# Fitting a minibinder to the strands and loops of a lysozyme inhibitor

How does a helix grip a surface that is partly oily, partly charged and partly bare backbone? Our site combines hydrophobic side chains on β-strands, an aspartate, an arginine and a loop rich in serine and glycine. Any polar group the binder covers gives up water and needs a new partner.

The target is a membrane-bound inhibitor of C-type lysozyme from Acidobacteriaceae: MLKQMILQVILAAAFGYGSLAAATDLTIHLKGSQPLSRITLQYQCDEQGVKMGLPAGPFPVEYVNGGGNSLAILPVGKNTLIFANIISGSGARYAANQYIWWDAAGRGTTFSSDSLAGKMQSACHRVAAK

The starting design is a helical minibinder of 77 residues: NAFFRSPKFQRYQNEFHNAKIYFEQKGDDEKAEEIDSRFDKYVEEAKKADPEKADKIFKKAVKELKKELKEVKEEEQ

A model of the two together, with the target as the first chain:
């Protein structure tokens, strides 16, 4: 029984220690043969961002570019949201639901929400990878 | 100026942002900041031009940026 208990603990640790969440893949076929660029950067936002559902610590934002598309993919609440690029005067501005992710170049990076409940804005900054 | 609300301007802006995040990923924050500053300088130049000249300014700027990126990527090989 000891060997069986040790095996069960090891298997549970392997499954639970690394990740508890299941993942769903999304495959989108784009017309054409242009390669896609995927770049992940780490960010941290202030407490207003946490109130809107951003992680309290550093979190990844994945930028996907190519095939006529520009996307920002980041965690909000319990979800991974895909933000689509929208017109802006500087940097790159992305939207999903009520949320805006905006890297406004030298003016900084913000995450905001504009809903029927009101407006909120968080100041964000890139943190060093590794 | 309607140029700054056009799909063409958005594409030019995205090319610069793509270059910026490329250098950010590599840890070259000084270069990433220079790319942002360079774009802002082209925006100010384009504000003084009609839409056709503004388009030419950015076409040239993006061509030079892509050449720069190609050379940097080749040096990494």
């Amino acid at each position: 029984m000891l060997k069986q208990m040790i095996l069960q603990v090891i298997l549970a640790a392997a499954f639970g220690y690394g990740s508890l969440a299941a993942a769903t893949d999304l495959t989108i076929h784009l017309k054409g043969s242009q390669p896609l660029s995927r770049i992940t950067l780490q960010y941290q936002c202030d407490e207003q961002g946490v109130k809107m559902g951003l992680p309290a610590g550093p979190f990844p934002v994945e930028y996907v570019n190519g095939g006529g598309n520009s996307l920002a993919i980041l965690p909000v609440g319990k979800n991974t949201l895909i933000f689509a690029n929208i017109i802006s005067g500087s940097g790159a501005r992305y939207a999903a639901n009520q949320y805006i992710w905006w890297d406004a170049a030298g003016r900084g990076t913000t995450f905001s929400s504009d809903s029927l409940a009101g407006k909120m804005q968080s100041a964000c900054h890139r943190v060093a990878a590794k | 100026n309607a140029f700054f609300r056009s799909p063409k301007f958005q594409r030019y802006q995205n090319e610069f942002h793509n270059a910026k995040i490329y250098f950010e990923q590599k840890g070259d924050d000084e270069k990433a900041e220079e790319i942002d500053s360079r774009f802002d300088k082209y925006v100010e130049e384009a504000k003084k031009a009609d839409p056709e000249k503004a388009d030419k300014i950015f076409k040239k700027a993006v061509k030079e940026l892509k050449k720069e990126l190609k050379e940097v990527k080749e040096e990494e090989q």

Every structure and binding effect here is computed, so treat each as a plausible guess rather than a measurement. Each mutant is built on and compared with the template, the best design so far. Target residues are labelled as such, and all others belong to the binder.

## Helix 1, from the target's loop to its strands

Q10, in helix 1, hydrogen-bonds to target N85 and rests against target I87. Is complex formation favoured or disfavoured by Q10N?

Prediction: favoured. N10 keeps both contacts and adds a hydrogen bond to the target's S88 backbone, while Q13 gains backbone bonds to target S90 and G91. An amide one carbon shorter probably lets the helix settle against the loop. This mutant becomes the template.

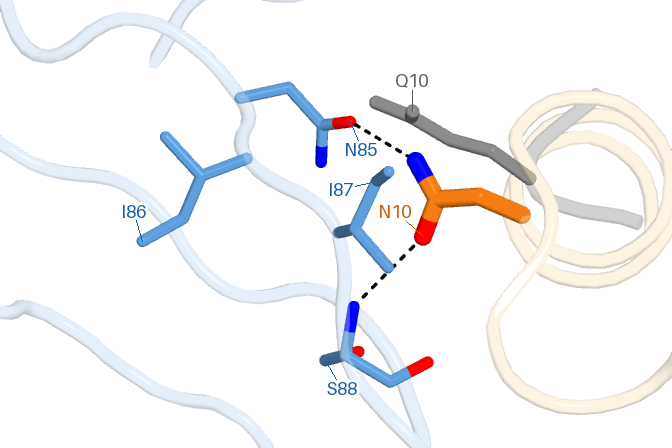
Q10N beside target N85, I87 and S88, with the old side chain gray, the new one orange and target residues blue. Only one of the repeated predictions is pictured each time, with dashes for its possible hydrogen bonds; the description keeps to bonds found in a majority of the models.

Further along, N18 hydrogen-bonds to target N65, I21 nestles among target I39, L41 and Y63, and Y22 grazes target I39. Is N18M+I21M+Y22W affinity-enhancing, affinity-reducing or neutral?

Prediction: affinity-reducing. Both methionines preserve packing, and Q25 gains a bond to the target's T40 backbone. However, M18 loses its hydrogen bond, H17 leaves target Y63, and K20 no longer pairs with target D103. The larger side chains may shift the helix.

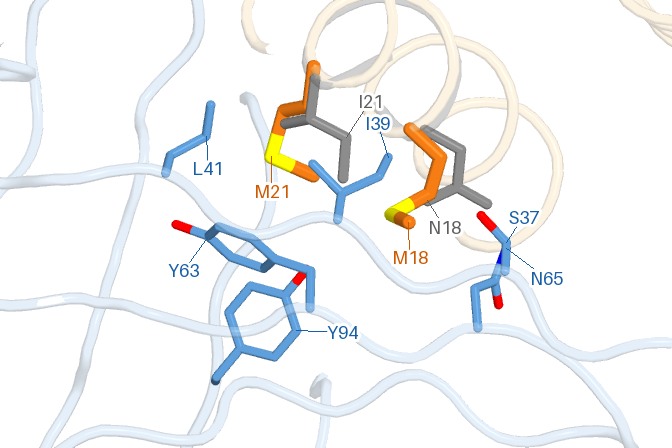
I21M and N18M near target I39, L41, Y63 and N65.

S6, in the loop before helix 1, brushes target I87, while I21 and Q25 share target I39. With S6A+I21V+Q25Y, would this become a poorer binder?

Prediction: yes, a poorer one. Y25 still meets target I39, but V21 no longer reaches it and A6 has no stable partner. Thinner coverage of the hydrophobic patch is a plausible cause.

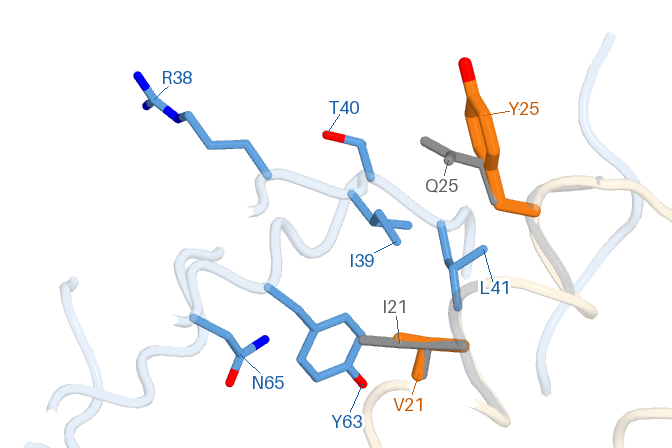
I21V and Q25Y near target I39, L41 and Y63.

F9 skims target S88 and G89, Y22 skims target I39, and D36 in helix 2 leans on target A105. Does F9P+Y22H+D36G hurt binding?

Prediction: yes, severely. P9 loses touch with the loop, while H22 and G36 make only glancing contacts. Proline interrupts helical hydrogen bonding and glycine loosens a backbone, so both helices may be destabilized.

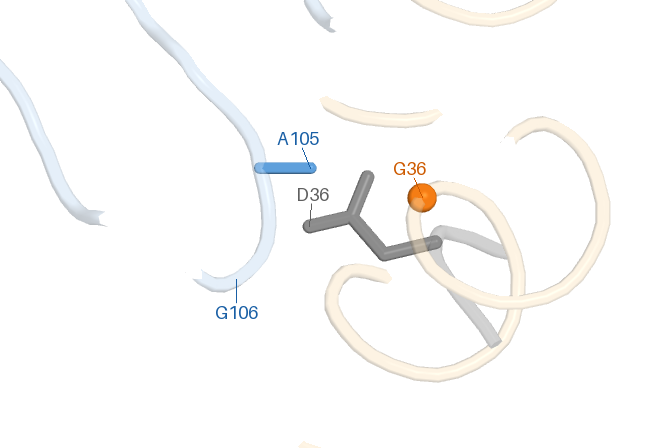
D36G beside target A105 and G106.

N10 and N14 both hydrogen-bond to target N85, and E24 forms a salt bridge with target R126. Is N10H+N14Y+E24D likely to make the binder stickier?

Prediction: no, likely far less sticky. The binder cannot be placed reliably, so its new contacts are unknown. Two rings replacing small amides might crowd target N85.

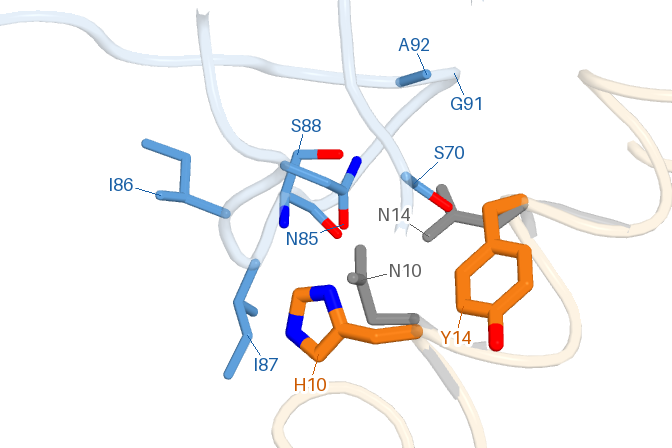
N10H and N14Y, laid onto the template's pose, near target N85, I87 and S88.

In the binder's opening loop, F4 and R5 lightly touch target S88 and I87 respectively, while I21 sits on the hydrophobic patch. Does F4Y+R5E+I21V favour or disfavour complex formation?

Prediction: it disfavours it. Y4 and E5 remain peripheral, and this time V21 keeps all three partners. The contacts offer no clear explanation.

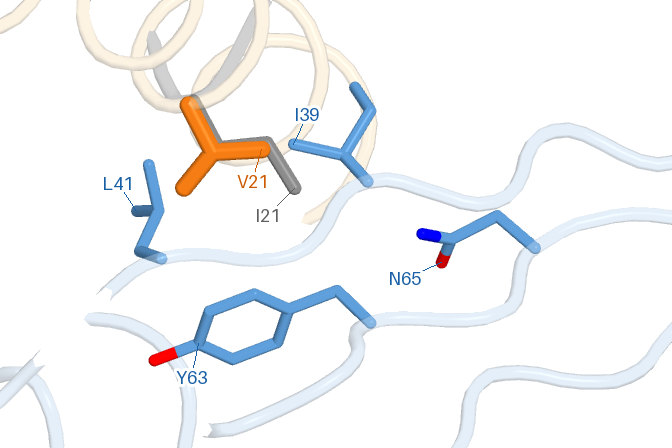
I21V among target I39, L41 and Y63.

F9 and Y22 lie at the fringe of the interface, and Q25 rests on target I39. How should we classify F9T+Y22Q+Q25K: affinity-enhancing, affinity-reducing or neutral?

Prediction: strongly affinity-reducing. Q22 now lies against target I39, and K25 moves to target L41 and the T40 backbone. Meanwhile T9 disengages and N18 loses its bond to target N65. New contacts at one end of the helix may come at the expense of fit elsewhere.

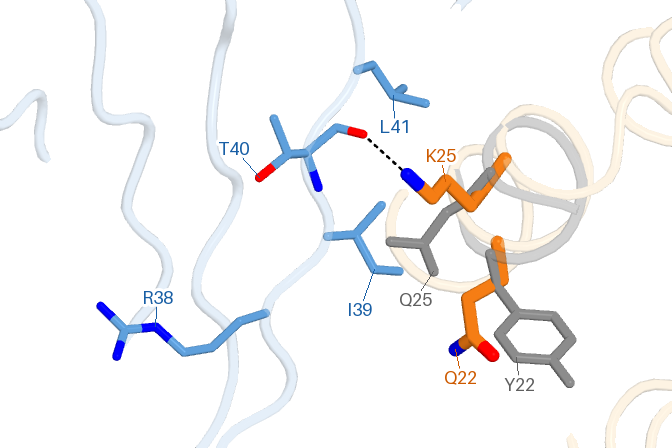
Q25K and Y22Q near target I39, T40 and L41.

## The polar contacts along helix 1

N10 links target N85, I87 and the S88 backbone. Suppose N10T were present: would the binder be poorer?

Prediction: yes, poorer. T10 loses both hydrogen bonds and only brushes target N85 and I87. Threonine is polar too, but its short, branched side chain apparently cannot span the partners that asparagine's amide does.

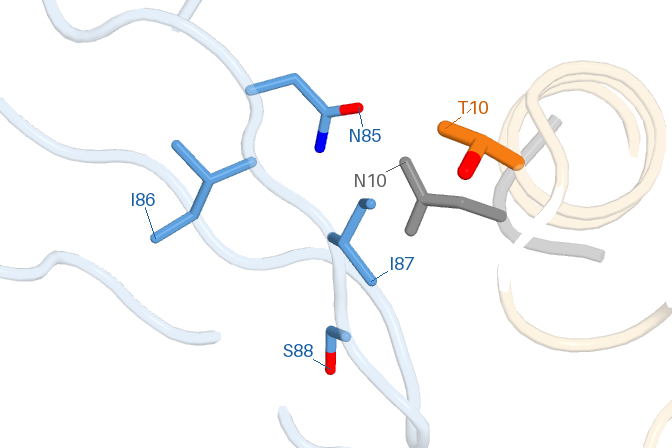
N10T beside target N85, I87 and S88.

H17 lies against target Y63 and A92 and hydrogen-bonds to target D103. I21 covers the hydrophobic patch, and E24 pairs with target R126. Does H17L+I21M+E24D hurt binding?

Prediction: yes, badly. M21 keeps its partners and D24 its salt bridge, but L17 touches only target G91 and A92. K20's salt bridge also disappears, so target D103 loses two polar partners, probably a costly change for a carboxylate at an interface.

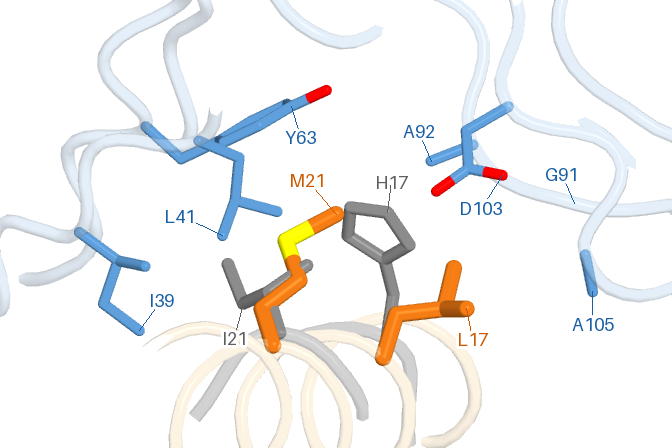
I21M and H17L near target L41, Y63, A92 and D103.

N18 both touches and hydrogen-bonds to target N65. Is N18L likely to make the binder stickier?

Prediction: no, likely unchanged. L18 keeps the packing without the hydrogen bond, suggesting that this bond is worth little more than one to water. The template retains N18.

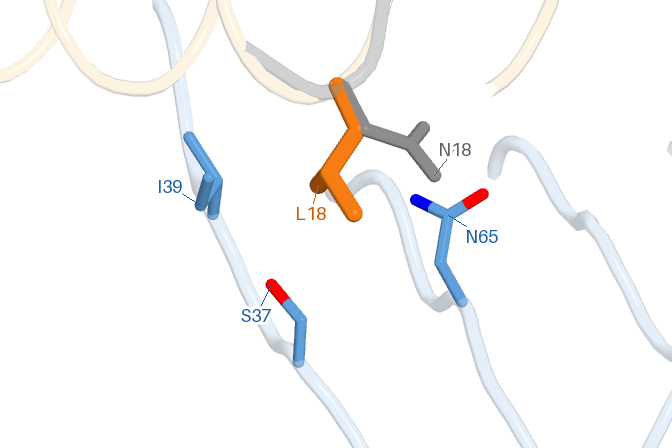
N18L near target S37, I39 and N65.

K20 forms a salt bridge with target D103. Is complex formation favoured or disfavoured by K20L?

Prediction: neither; it is about the same. L20 settles on target A105, while D36 leaves that residue for the target's G106 backbone and a salt bridge with target R107. These gains may offset the lost charge pair. The template keeps K20.

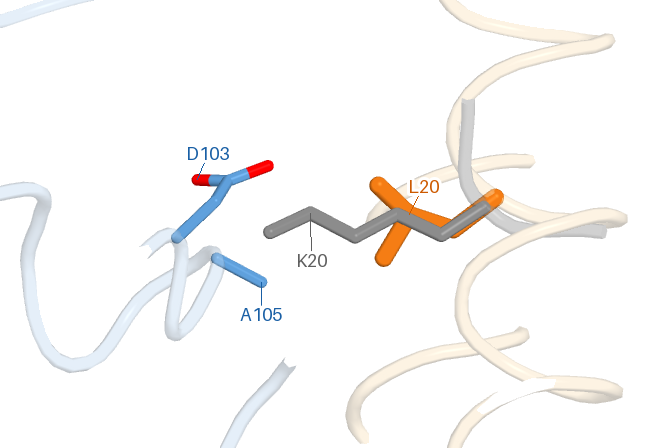
K20L beside target D103 and A105.

Q13 hydrogen-bonds to target S88, S90 and G91, N18 bonds to target N65, and Q25 touches target I39. Is Q13E+N18D+Q25E affinity-enhancing, affinity-reducing or neutral?

Prediction: affinity-reducing. Most contacts survive, but E13 loses the bonds to target S88. Charged carboxylates cannot donate hydrogen bonds as amides do and are harder to strip of water, which may explain the decline.

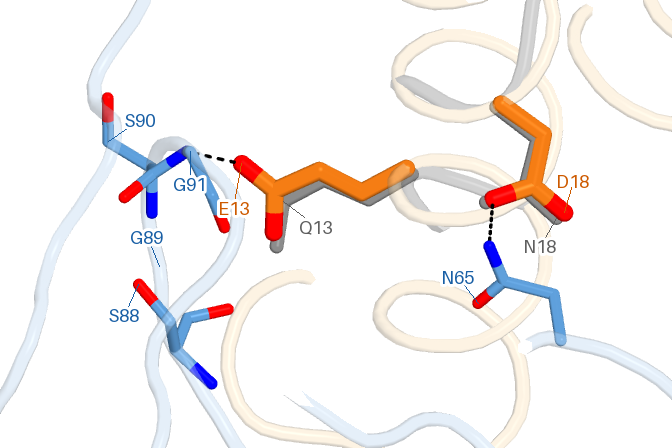
Q13E and N18D near target N65, S88, S90 and G91.

## Around the target's arginine and hydrophobic patch

R5 grazes target I87, K20 pairs with target D103, and E24 contacts target L41 and R126. Would R5F+K20F+E24D make this a poorer binder?

Prediction: yes, a poorer one. F5 finds target G89 and F20 finds target A105. D24 holds its salt bridge but loses target L41, and D29 separates from target R126. The shorter acid may fit this corner less well, though E24D is never tested alone.

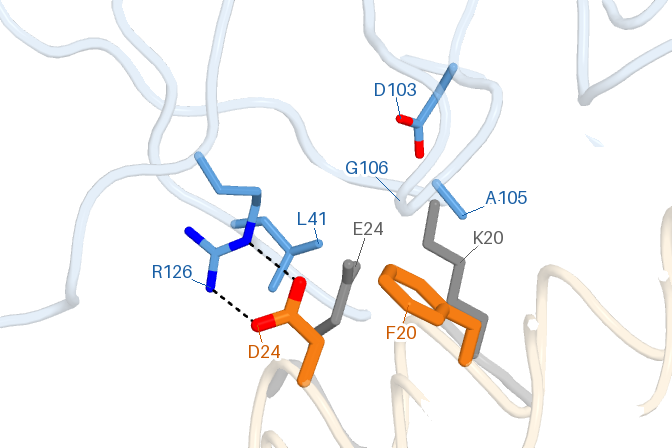
E24D and K20F near target L41, D103, A105 and R126.

P7, at the start of helix 1, rests on target I87. F9 skims the target's loop, and I21 meets target I39, L41 and Y63. Does P7L+F9L+I21L hurt binding?

Prediction: yes, greatly. L7 scarcely reaches target I87, L9 has no lasting contact, and L21 loses target L41. All three positions remain hydrophobic, so shape is the likelier problem.

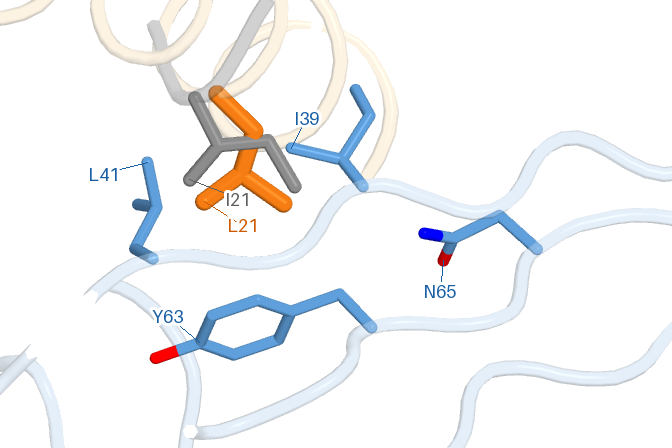
I21L among target I39, L41 and Y63.

D29, in helix 2, makes a second salt bridge to target R126. Should we expect D29N to make the binder stickier?

Prediction: no, likely unchanged. N29 hydrogen-bonds to the same arginine, so a neutral partner seems sufficient, perhaps because E24 still supplies a charge. D29 stays in the template.

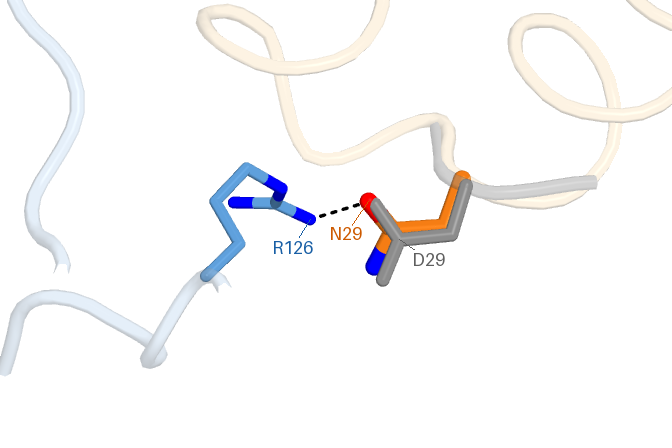
D29N beside target R126.

H17 fits against target Y63, A92 and D103, hydrogen-bonding to the aspartate. Does H17Y favour or disfavour the complex?

Prediction: it disfavours it. Y17 keeps those contacts and adds a hydrogen bond to target Y63, although D36 loses target A105. The contacts do not readily explain the result, but the longer side chain might strain the fit.

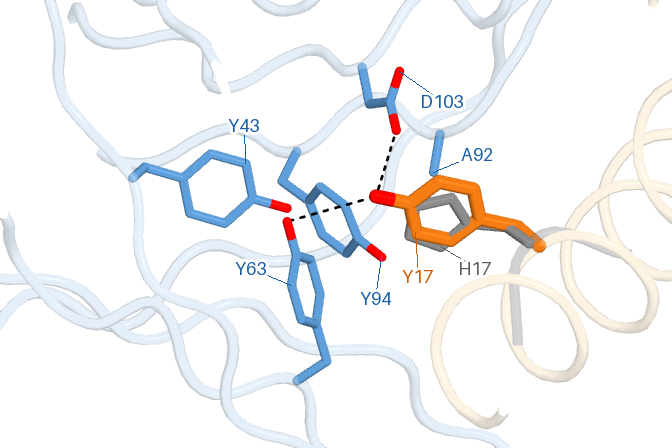
H17Y among target Y63, A92, Y94 and D103.

Q25, late in helix 1, lies against target I39. Would you class Q25I as affinity-enhancing, affinity-reducing or neutral?

Prediction: sharply affinity-reducing. No trustworthy bound arrangement emerges, leaving no contacts to explain why. Pairing two isoleucines sounds attractive, but a side chain that branches next to the backbone may not fit where flexible glutamine does.

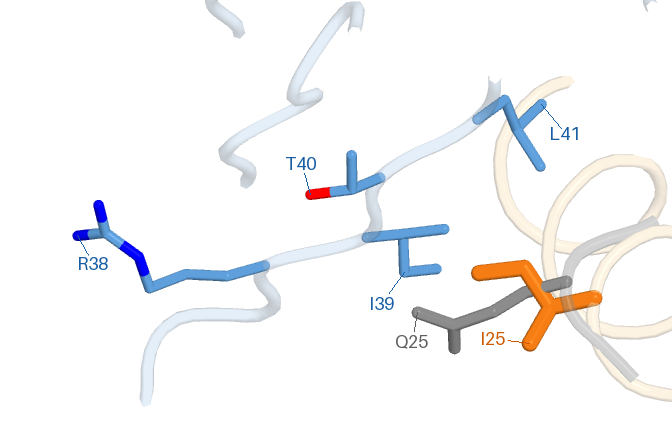
Q25I near target R38, I39, T40 and L41.

## Facing the serine and glycine loop

F9 brushes target S88 and G89, Q13 hydrogen-bonds along that loop, and D36 leans on target A105. Suppose F9W+Q13S+D36N were present: would the binder be poorer?

Prediction: no, better. W9 lies against target G89 and hydrogen-bonds to the backbone of target S88 and G89. S13 retains only the backbone bond to target G91, and N36 touches target A105 and G106. H17 also reaches target G91 and the binder's F39 reaches target S90, though N18 loses its packing against target N65.

Tryptophan offers a ring NH that phenylalanine lacks, and the small serine may make room for its neighbours. No single mutation can take the credit, and all three enter the template.

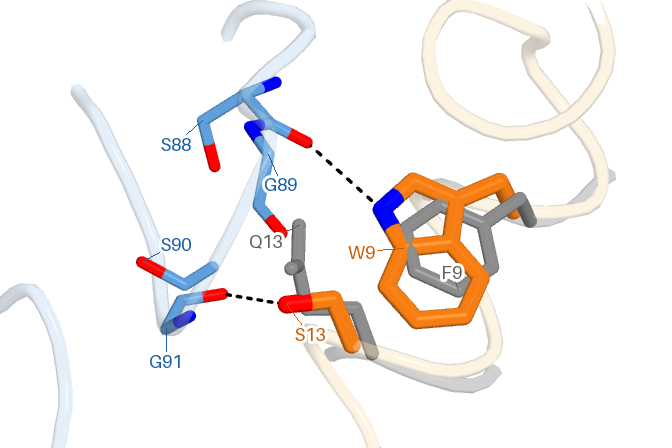
Q13S and F9W along target S88, G89, S90 and G91.

W9 and S13 now hold the target loop's backbone, and N18 bonds to target N65. Is W9F+S13Q+N18Q likely to make the binder stickier?

Prediction: no, likely unchanged. F9 touches target G89 without hydrogen bonding, Q13 bonds to the backbone of target S88 and G91, and Q18 both bonds to and touches target N65. The loop may accept either pairing, although N36 or Q18 could be compensating. The template stands.

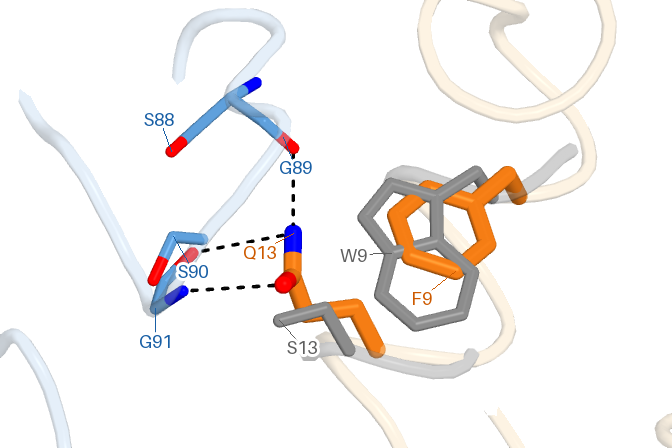
S13Q and W9F along target S88, G89, S90 and G91.

## The whole interface

The best design carries F9W+Q10N+Q13S+D36N. Its interface is modelled with confidence, and it is predicted to bind better than the start.

Its sequence is: NAFFRSPKWNRYSNEFHNAKIYFEQKGDDEKAEEINSRFDKYVEEAKKADPEKADKIFKKAVKELKKELKEVKEEEQ

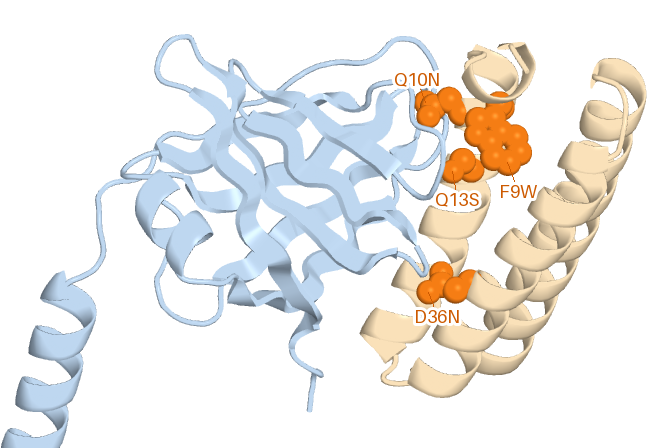
The final complex, with the target pale blue, the binder pale orange and side chains that differ from the start as orange spheres.

The predictions favour a binder whose first helix carries most of the interface. At the target's loop, they prefer asparagine at position 10 over glutamine or threonine, sharing target N85 with N14. Positions 9 and 13 do best as an aromatic residue and a neutral hydrogen-bond donor, either tryptophan with serine or phenylalanine with glutamine.

Over the strands, the favoured set is histidine at 17 for target D103, isoleucine at 21 for the hydrophobic patch, glutamate at 24 for target R126 and glutamine at 25 beside target I39. The evidence for positions 9, 13, 14, 21 and 24 comes only from combined mutations, so it is less certain. Positions 18 and 20 each tolerate leucine, and 29 tolerates asparagine.

The predictions argue against tyrosine at 17 and isoleucine at 25. More tentatively, they also discourage new prolines or glycines within the helices, rings crowded around target N85, and swapping several interface amides for acids.